Target (a DUF721 domain-containing protein from Lewinellaceae): MSKPPKNDPTALKDAFMKLLRNKRNEAGYFKARTKLVWEKFFGKHVADNTRDMMVRNRKLYVYVNNAPLRNQLMMVREGIRKRLNEEFGEEYLEEVVIK

Starting design (an 86-residue minibinder): DKELKIFNKILKSKDPGEIIYLIYKIFLEPLDSLDKKSKKLTFKFLKKIYKVFLKYSKGKISDKKFKRIVKKELKKFIKDYKKLKQ

The site ran from the target's N-terminal loop along a helical surface with a hydrophobic stretch formed by P9, L12, F16, L19 and L20. It continued past the loop residues N22 and R24 to a helical segment spanning N25 to L36. The binder met this surface mainly with its second and third helices.

All structures and outcomes here were computed, with each effect judged from a predicted interface and none measured. Each variant was made from the baseline, the best design up to that point, and compared with it.

## Variant 1: Y21F and F53M

Where Y21F and F53M were made, the binder's predicted affinity slipped. Without its hydroxyl, the helix 2 ring at position 21 still lay against target Y29, A32, R33 and L36, and it added L20. On helix 3, methionine kept target F16 and L19 but gave up L20 and N25. That shorter contact list may explain the decline, though neither substitution was tested alone. The baseline stayed as it was.

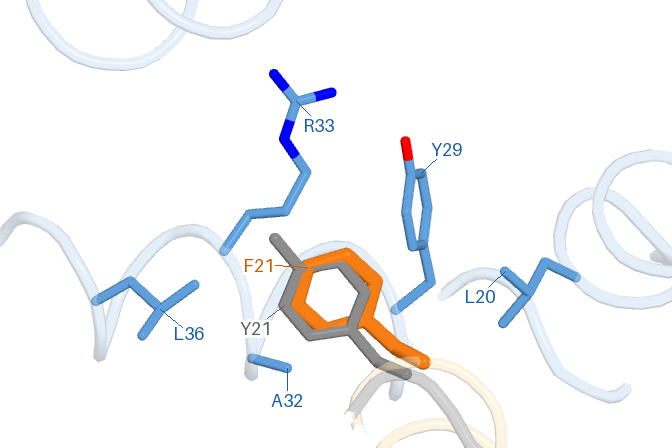
Y21F beside target L20, Y29, A32, R33 and L36, with the old side chain gray, the new one orange and the target's residues blue. Throughout, dashed lines are the polar contacts of just the one model drawn; some don't hold up in repeat predictions, and the text doesn't count them.

## Variant 2: E18I and S57N

The interface after E18I and S57N was plausibly less stable in the model. On helix 2, E18 had only grazed target G28 and A32, whereas isoleucine settled against A32. On helix 3, asparagine kept serine's hydrogen bond to target N25 and added contact with L19. These apparent gains did not explain the result, and the pair was dropped.

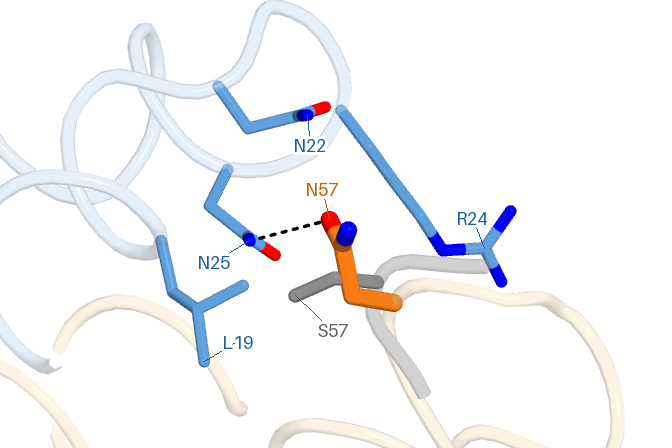
S57N with target L19, N22, R24 and N25.

## Variant 3: L31I and K47V

Model output for L31I with K47V showed improved binding to the target. Isoleucine on helix 2 rested on target P9, as leucine had. On helix 3, K47 had hardly reached target P5 and L12, but valine made contact with P4. A compact nonpolar group may suit that proline ring better than a flexible, charged lysine. Binder D32 also gained a salt bridge to target K13. The two substitutions entered the baseline together.

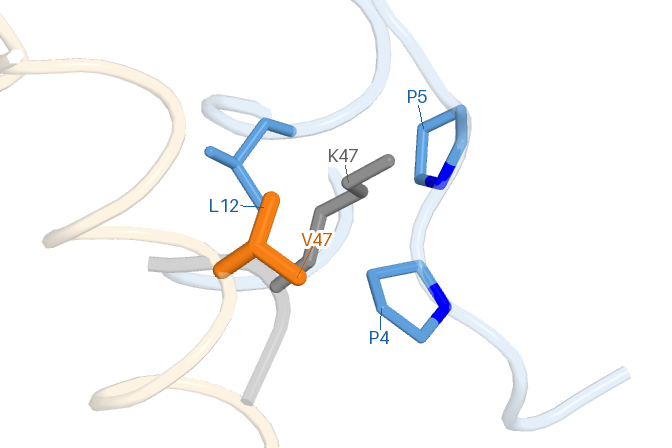
K47V near target P4, P5 and L12.

## Variant 4: L22V and S57T

With L22V and S57T in place, predicted affinity climbed. L22 on helix 2 had only brushed target L36, and valine had no lasting target contact. Threonine retained the hydrogen bond to target N25 and added packing against L19 and N22, as might be expected from a methyl group added beside the hydroxyl. Binder E18 also gained contact with target G28 and a salt bridge to K31. The credit could not be divided, and both substitutions were carried forward.

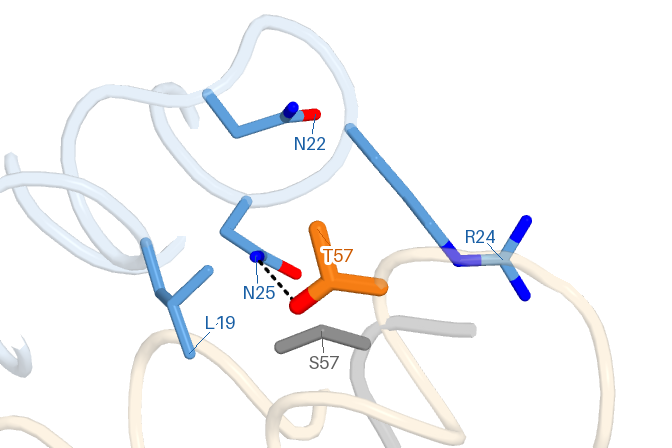
S57T among target L19, N22, R24 and N25.

## Variant 5: K44N and L54K

After K44N and L54K, the modelled interface was plausibly about as stable as before. Position 44 on helix 3 had no persistent target contact with either side chain. Farther along the helix, K54 kept leucine's contact with target L19, probably through its aliphatic stem, and hydrogen-bonded to the backbone of S2. Binder K14, however, came close to the like-charged target K35, which may have offset any benefit. The baseline was retained.

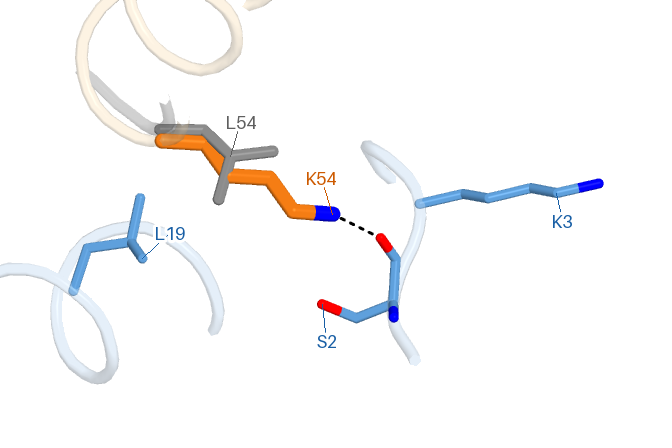
L54K with target S2, K3 and L19.

## Variant 6: F43H and T57N

For F43H with T57N, the model indicated greatly impaired binding. F43 on helix 3 had spread across target K6, N7, D8, P9 and L12, while the smaller, more polar histidine reached only N7. Asparagine at position 57 held target L19 and the bond to N25 but lost N22. Binder K51 also left target P4, suggesting a looser hold on the target's N-terminal loop. Neither substitution was kept.

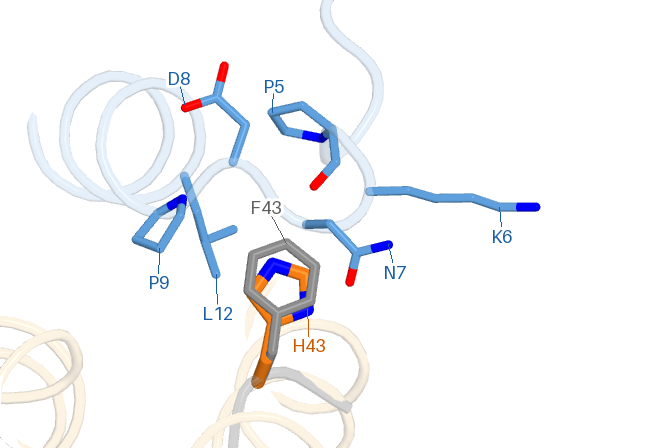
F43H beside target P5, K6, N7, D8, P9 and L12.

## Variant 7: T57N

Where T57N was made alone, predicted affinity fell. The hydrogen bond to target N25 and the contact with L19 survived, but packing against N22 again disappeared. Threonine's compact, branched shape therefore seemed to matter in addition to its hydrogen bond. The decline was smaller than in variant 6, implying that F43H had carried a cost of its own. T57 stayed in the baseline.

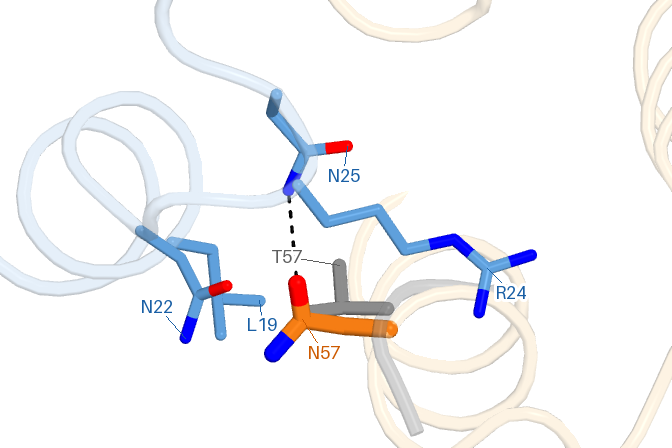
T57N with target L19, N22, R24 and N25.

## Variant 8: L28Q and F53L

The predicted interface after L28Q and F53L was plausibly far less stable. L28 on helix 2 had covered target L12, K13 and F16, a largely nonpolar patch likely to suit a polar amide poorly, and glutamine merely skimmed P9. Leucine at position 53 kept target L19 and L20 but not N25.

Binder I31 also lost target P9, and binder E29 lost its backbone hydrogen bond with target K13. New contacts from binder D15, Y21 and V47 to target G28, M17 and L12, respectively, evidently did not compensate. The variant was set aside.

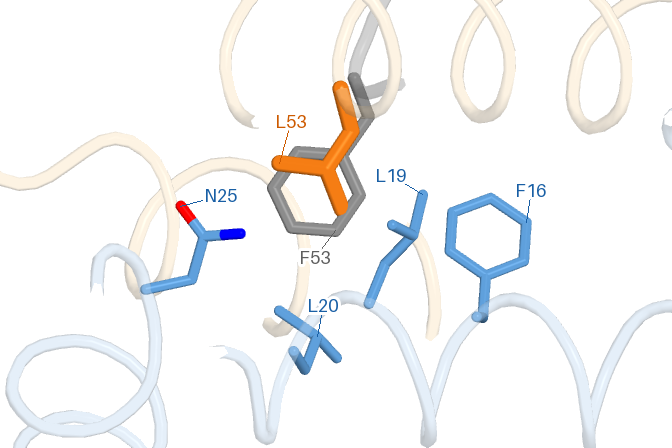
F53L against target F16, L19, L20 and N25.

## Variant 9: L46V

Model output for L46V pointed to impaired binding. Leucine on helix 3 had been only marginally in contact with target L12 and F16, and valine engaged both, so the contacts did not account for the outcome. Valine's lower helix propensity or altered packing within the binder could have contributed. L46 was retained.

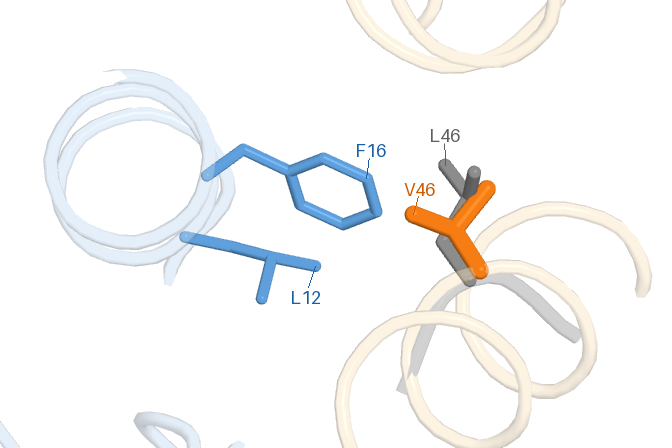
L46V near target L12 and F16.

## Variant 10: I20V

On making I20V, the binder's expected affinity rose. Both side chains sat on helix 2 against target F16 and L20, so no new contact explained the gain. Valine is one carbon smaller but still branched and hydrophobic, and it may have fitted this spot with less crowding. I20V joined the baseline.

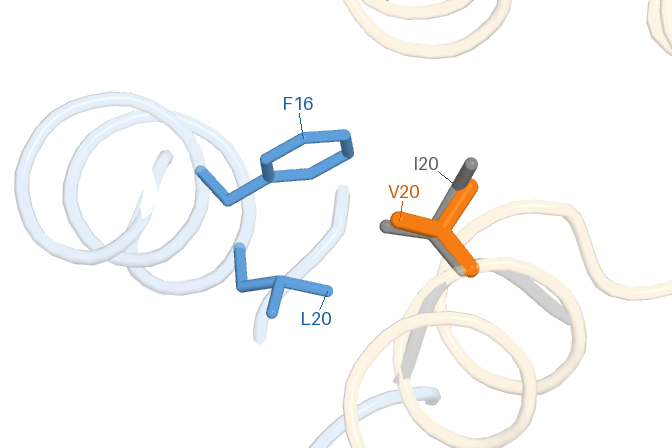
I20V against target F16 and L20.

## Variant 11: L28I and I31T

Following L28I and I31T, the computed interface was plausibly less stable. Isoleucine at position 28 kept target K13 and F16 but no longer reached L12, and the more polar threonine at position 31 let go of P9. Binder E29 lost its backbone hydrogen bond with target K13, while binder D15 gained contact with target G28. Thinner hydrophobic cover at this end of helix 2 was a likely cause, and the baseline did not change.

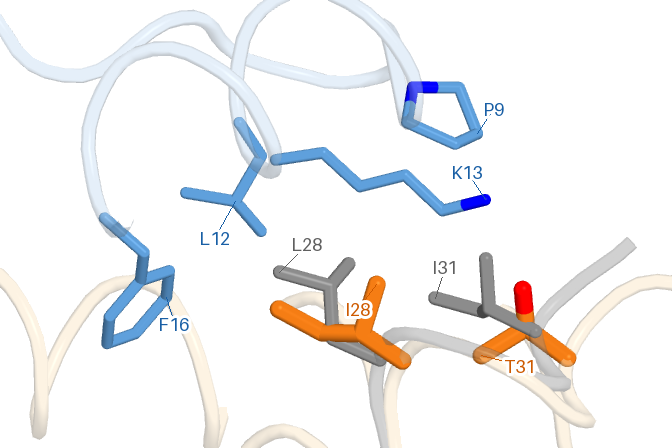
L28I and I31T with target P9, L12, K13 and F16.

## Variant 12: G17Y and F53V

The model reported impaired binding for G17Y with F53V. Glycine on helix 2 had made only faint target contact, whereas tyrosine lay against target L20, N25 and G28 and hydrogen-bonded to N25. Valine at position 53 kept only target L19, losing L20 and N25.

Binder E18 shifted toward target L36, giving up G28, K31 and its salt bridge to K31. Binder D15 gained a salt bridge to target K35, and binder Y21 a hydrogen bond to target R33. Moving the aromatic bulk from one helix to the other apparently rearranged the interface at a net cost. Both substitutions were discarded.

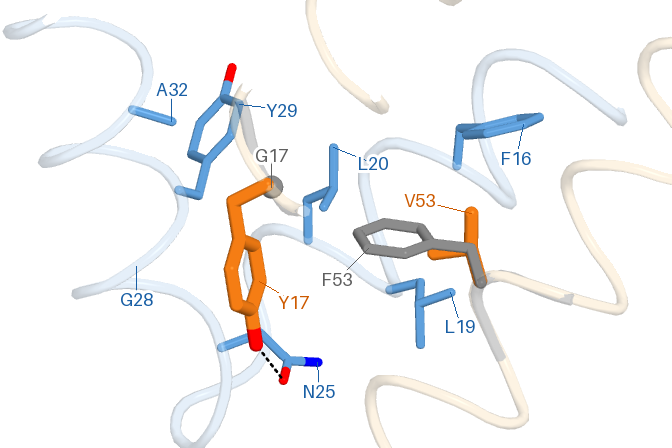
G17Y and F53V with target F16, L19, L20, N25, G28, Y29 and A32, the old binder laid onto the new pose.

## Variant 13: F53W

Where F53W was introduced, predicted affinity dropped sharply. Tryptophan kept target L19, L20 and N25, added F16 and hydrogen-bonded to N25. Elsewhere, binder D32 formed a salt bridge to target K13 and binder L46 met target L12. However, binder V20 lost target L20 and binder I49 lost target F16. The larger ring may have crowded its neighbors off the center of the hydrophobic surface. F53 remained.

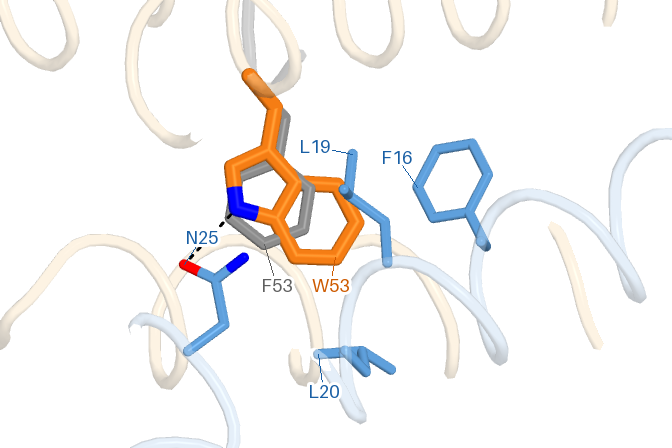
F53W among target F16, L19, L20 and N25.

## Variant 14: Y24F and F53L

With Y24F and F53L, the interface was plausibly less stable in the prediction. Phenylalanine on helix 2 preserved tyrosine's contacts with target K13, F16 and M17. Leucine at position 53 reached only target L19, and binder Y56 lost a hydrogen bond to target R24. The visible losses thus clustered on helix 3, although a role for the missing hydroxyl of binder Y24 could not be excluded. The pair was not adopted.

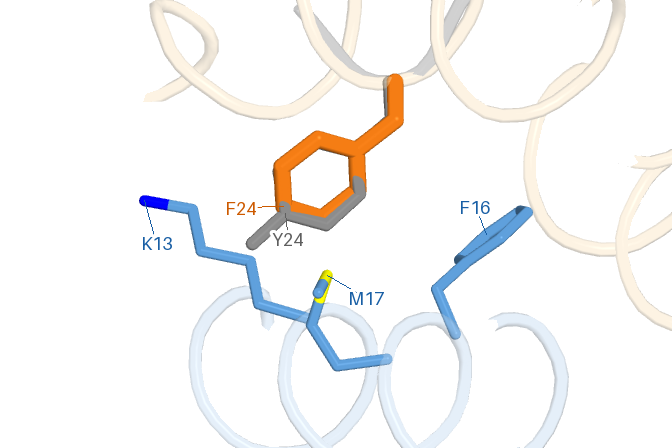
Y24F against target K13, F16 and M17.

## Variant 15: I49M and Y56F

Model output for I49M and Y56F, both on helix 3, indicated impaired binding. Isoleucine had rested on target F16, which the more flexible methionine scarcely reached. Phenylalanine at position 56 kept the packing and backbone hydrogen bond with target R24 but, lacking a hydroxyl, lost the side-chain bond. Either loss could have mattered, and the baseline stood.

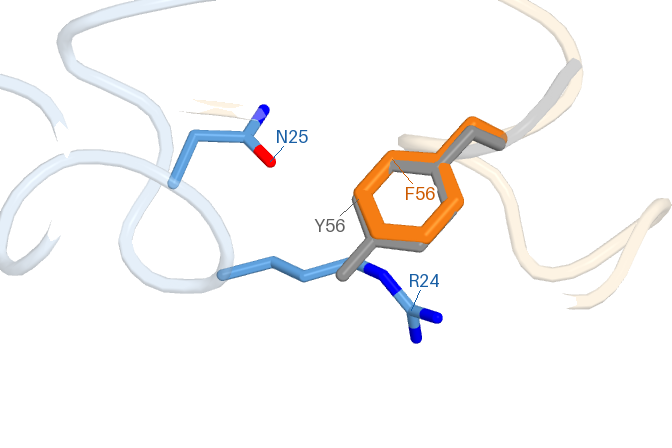
Y56F beside target R24 and N25.

## Variant 16: Y21D and L28A

Where Y21D and L28A were combined, predicted affinity fell steeply. Y21 had spanned target L20, Y29, A32, R33 and L36, and L28 had covered target L12, K13 and F16. The model could not place the variant reliably, so its contacts were unknown. Replacing these side chains with a short acid and a methyl group presumably removed too much nonpolar surface from helix 2. Neither was carried forward.

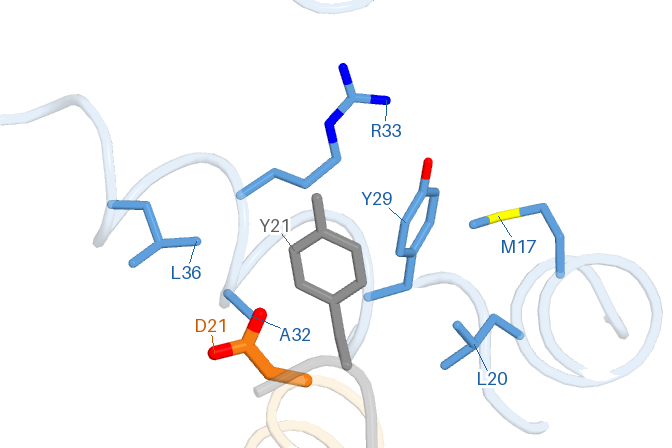
Y21D with target M17, L20, Y29, A32, R33 and L36, the variant laid onto the earlier design's pose.

## Variant 17: Y21L and D32H

The modelled interface after Y21L and D32H was plausibly much less stable. Leucine kept target Y29 and A32 but fell short of L20, R33 and L36, suggesting that it could not replace a broad ring. On helix 2, D32 had lightly touched target P9 and K13, and histidine leaned on P9. Hydrogen bonds from binder E29 to target K13 and from binder Y56 to target R24 were lost, and binder K14 approached the like-charged target K35. The baseline was kept.

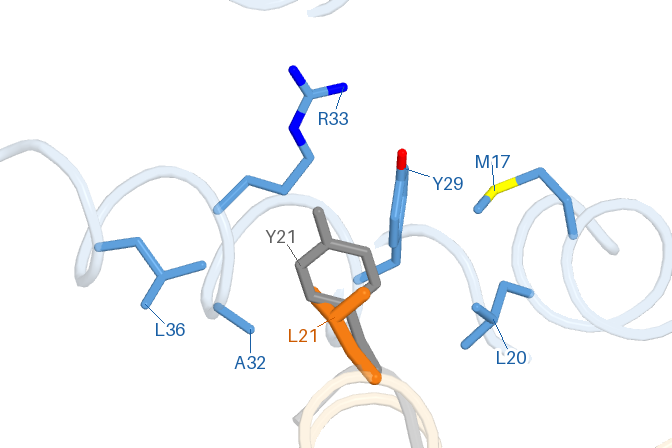
Y21L with target M17, L20, Y29, A32, R33 and L36.

## Final design

The best design was variant 10, carrying I20V, L22V, L31I, K47V and S57T. It was predicted to bind far better than the starting design, with a confidently modelled interface.

Final sequence: DKELKIFNKILKSKDPGEIVYVIYKIFLEPIDSLDKKSKKLTFKFLVKIYKVFLKYTKGKISDKKFKRIVKKELKKFIKDYKKLKQ

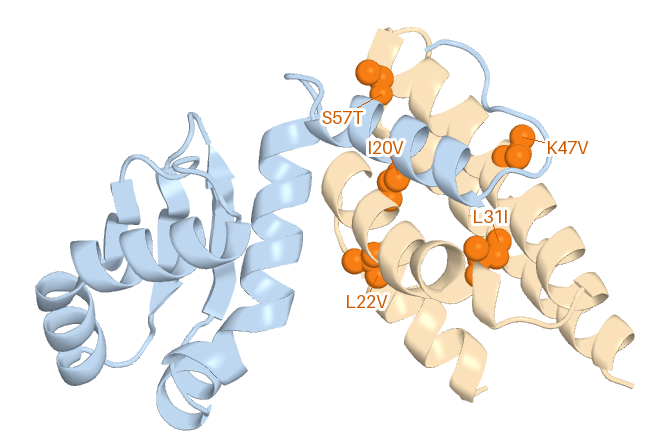
The final complex, with the target pale blue, the binder pale orange and side chains that differ from the start shown as orange spheres.

## What the target wanted

The predictions favored close-fitting hydrophobic cover over target L12, F16, L19 and L20, supplied by binder V20, L28 and I49 and the rings of Y24, Y50 and F53. Size appeared to matter: valine outperformed isoleucine at position 20, and every variant that replaced F53 fared worse, although only tryptophan was tested alone.

On the flanks, the predictions favored broad aromatic rings, with binder Y21 across target Y29 to L36 and binder F43 on target K6 to L12. Compact nonpolar side chains at binder positions 31 and 47 met target P9 and P4. At the polar rim, binder T57 both packed and hydrogen-bonded at target N25, binder Y56 bonded to target R24, and the binder's acidic D15 and E18 faced target K31, with E18 also reaching K35.

The predictions argued against tryptophan at binder position 53, valine at 46 and asparagine at 57. On the weaker evidence of paired substitutions, they also disfavored small or polar replacements at 21, 28 and 43. Added contacts were no guarantee of better predicted binding, especially when they came at the expense of neighboring hydrophobic packing.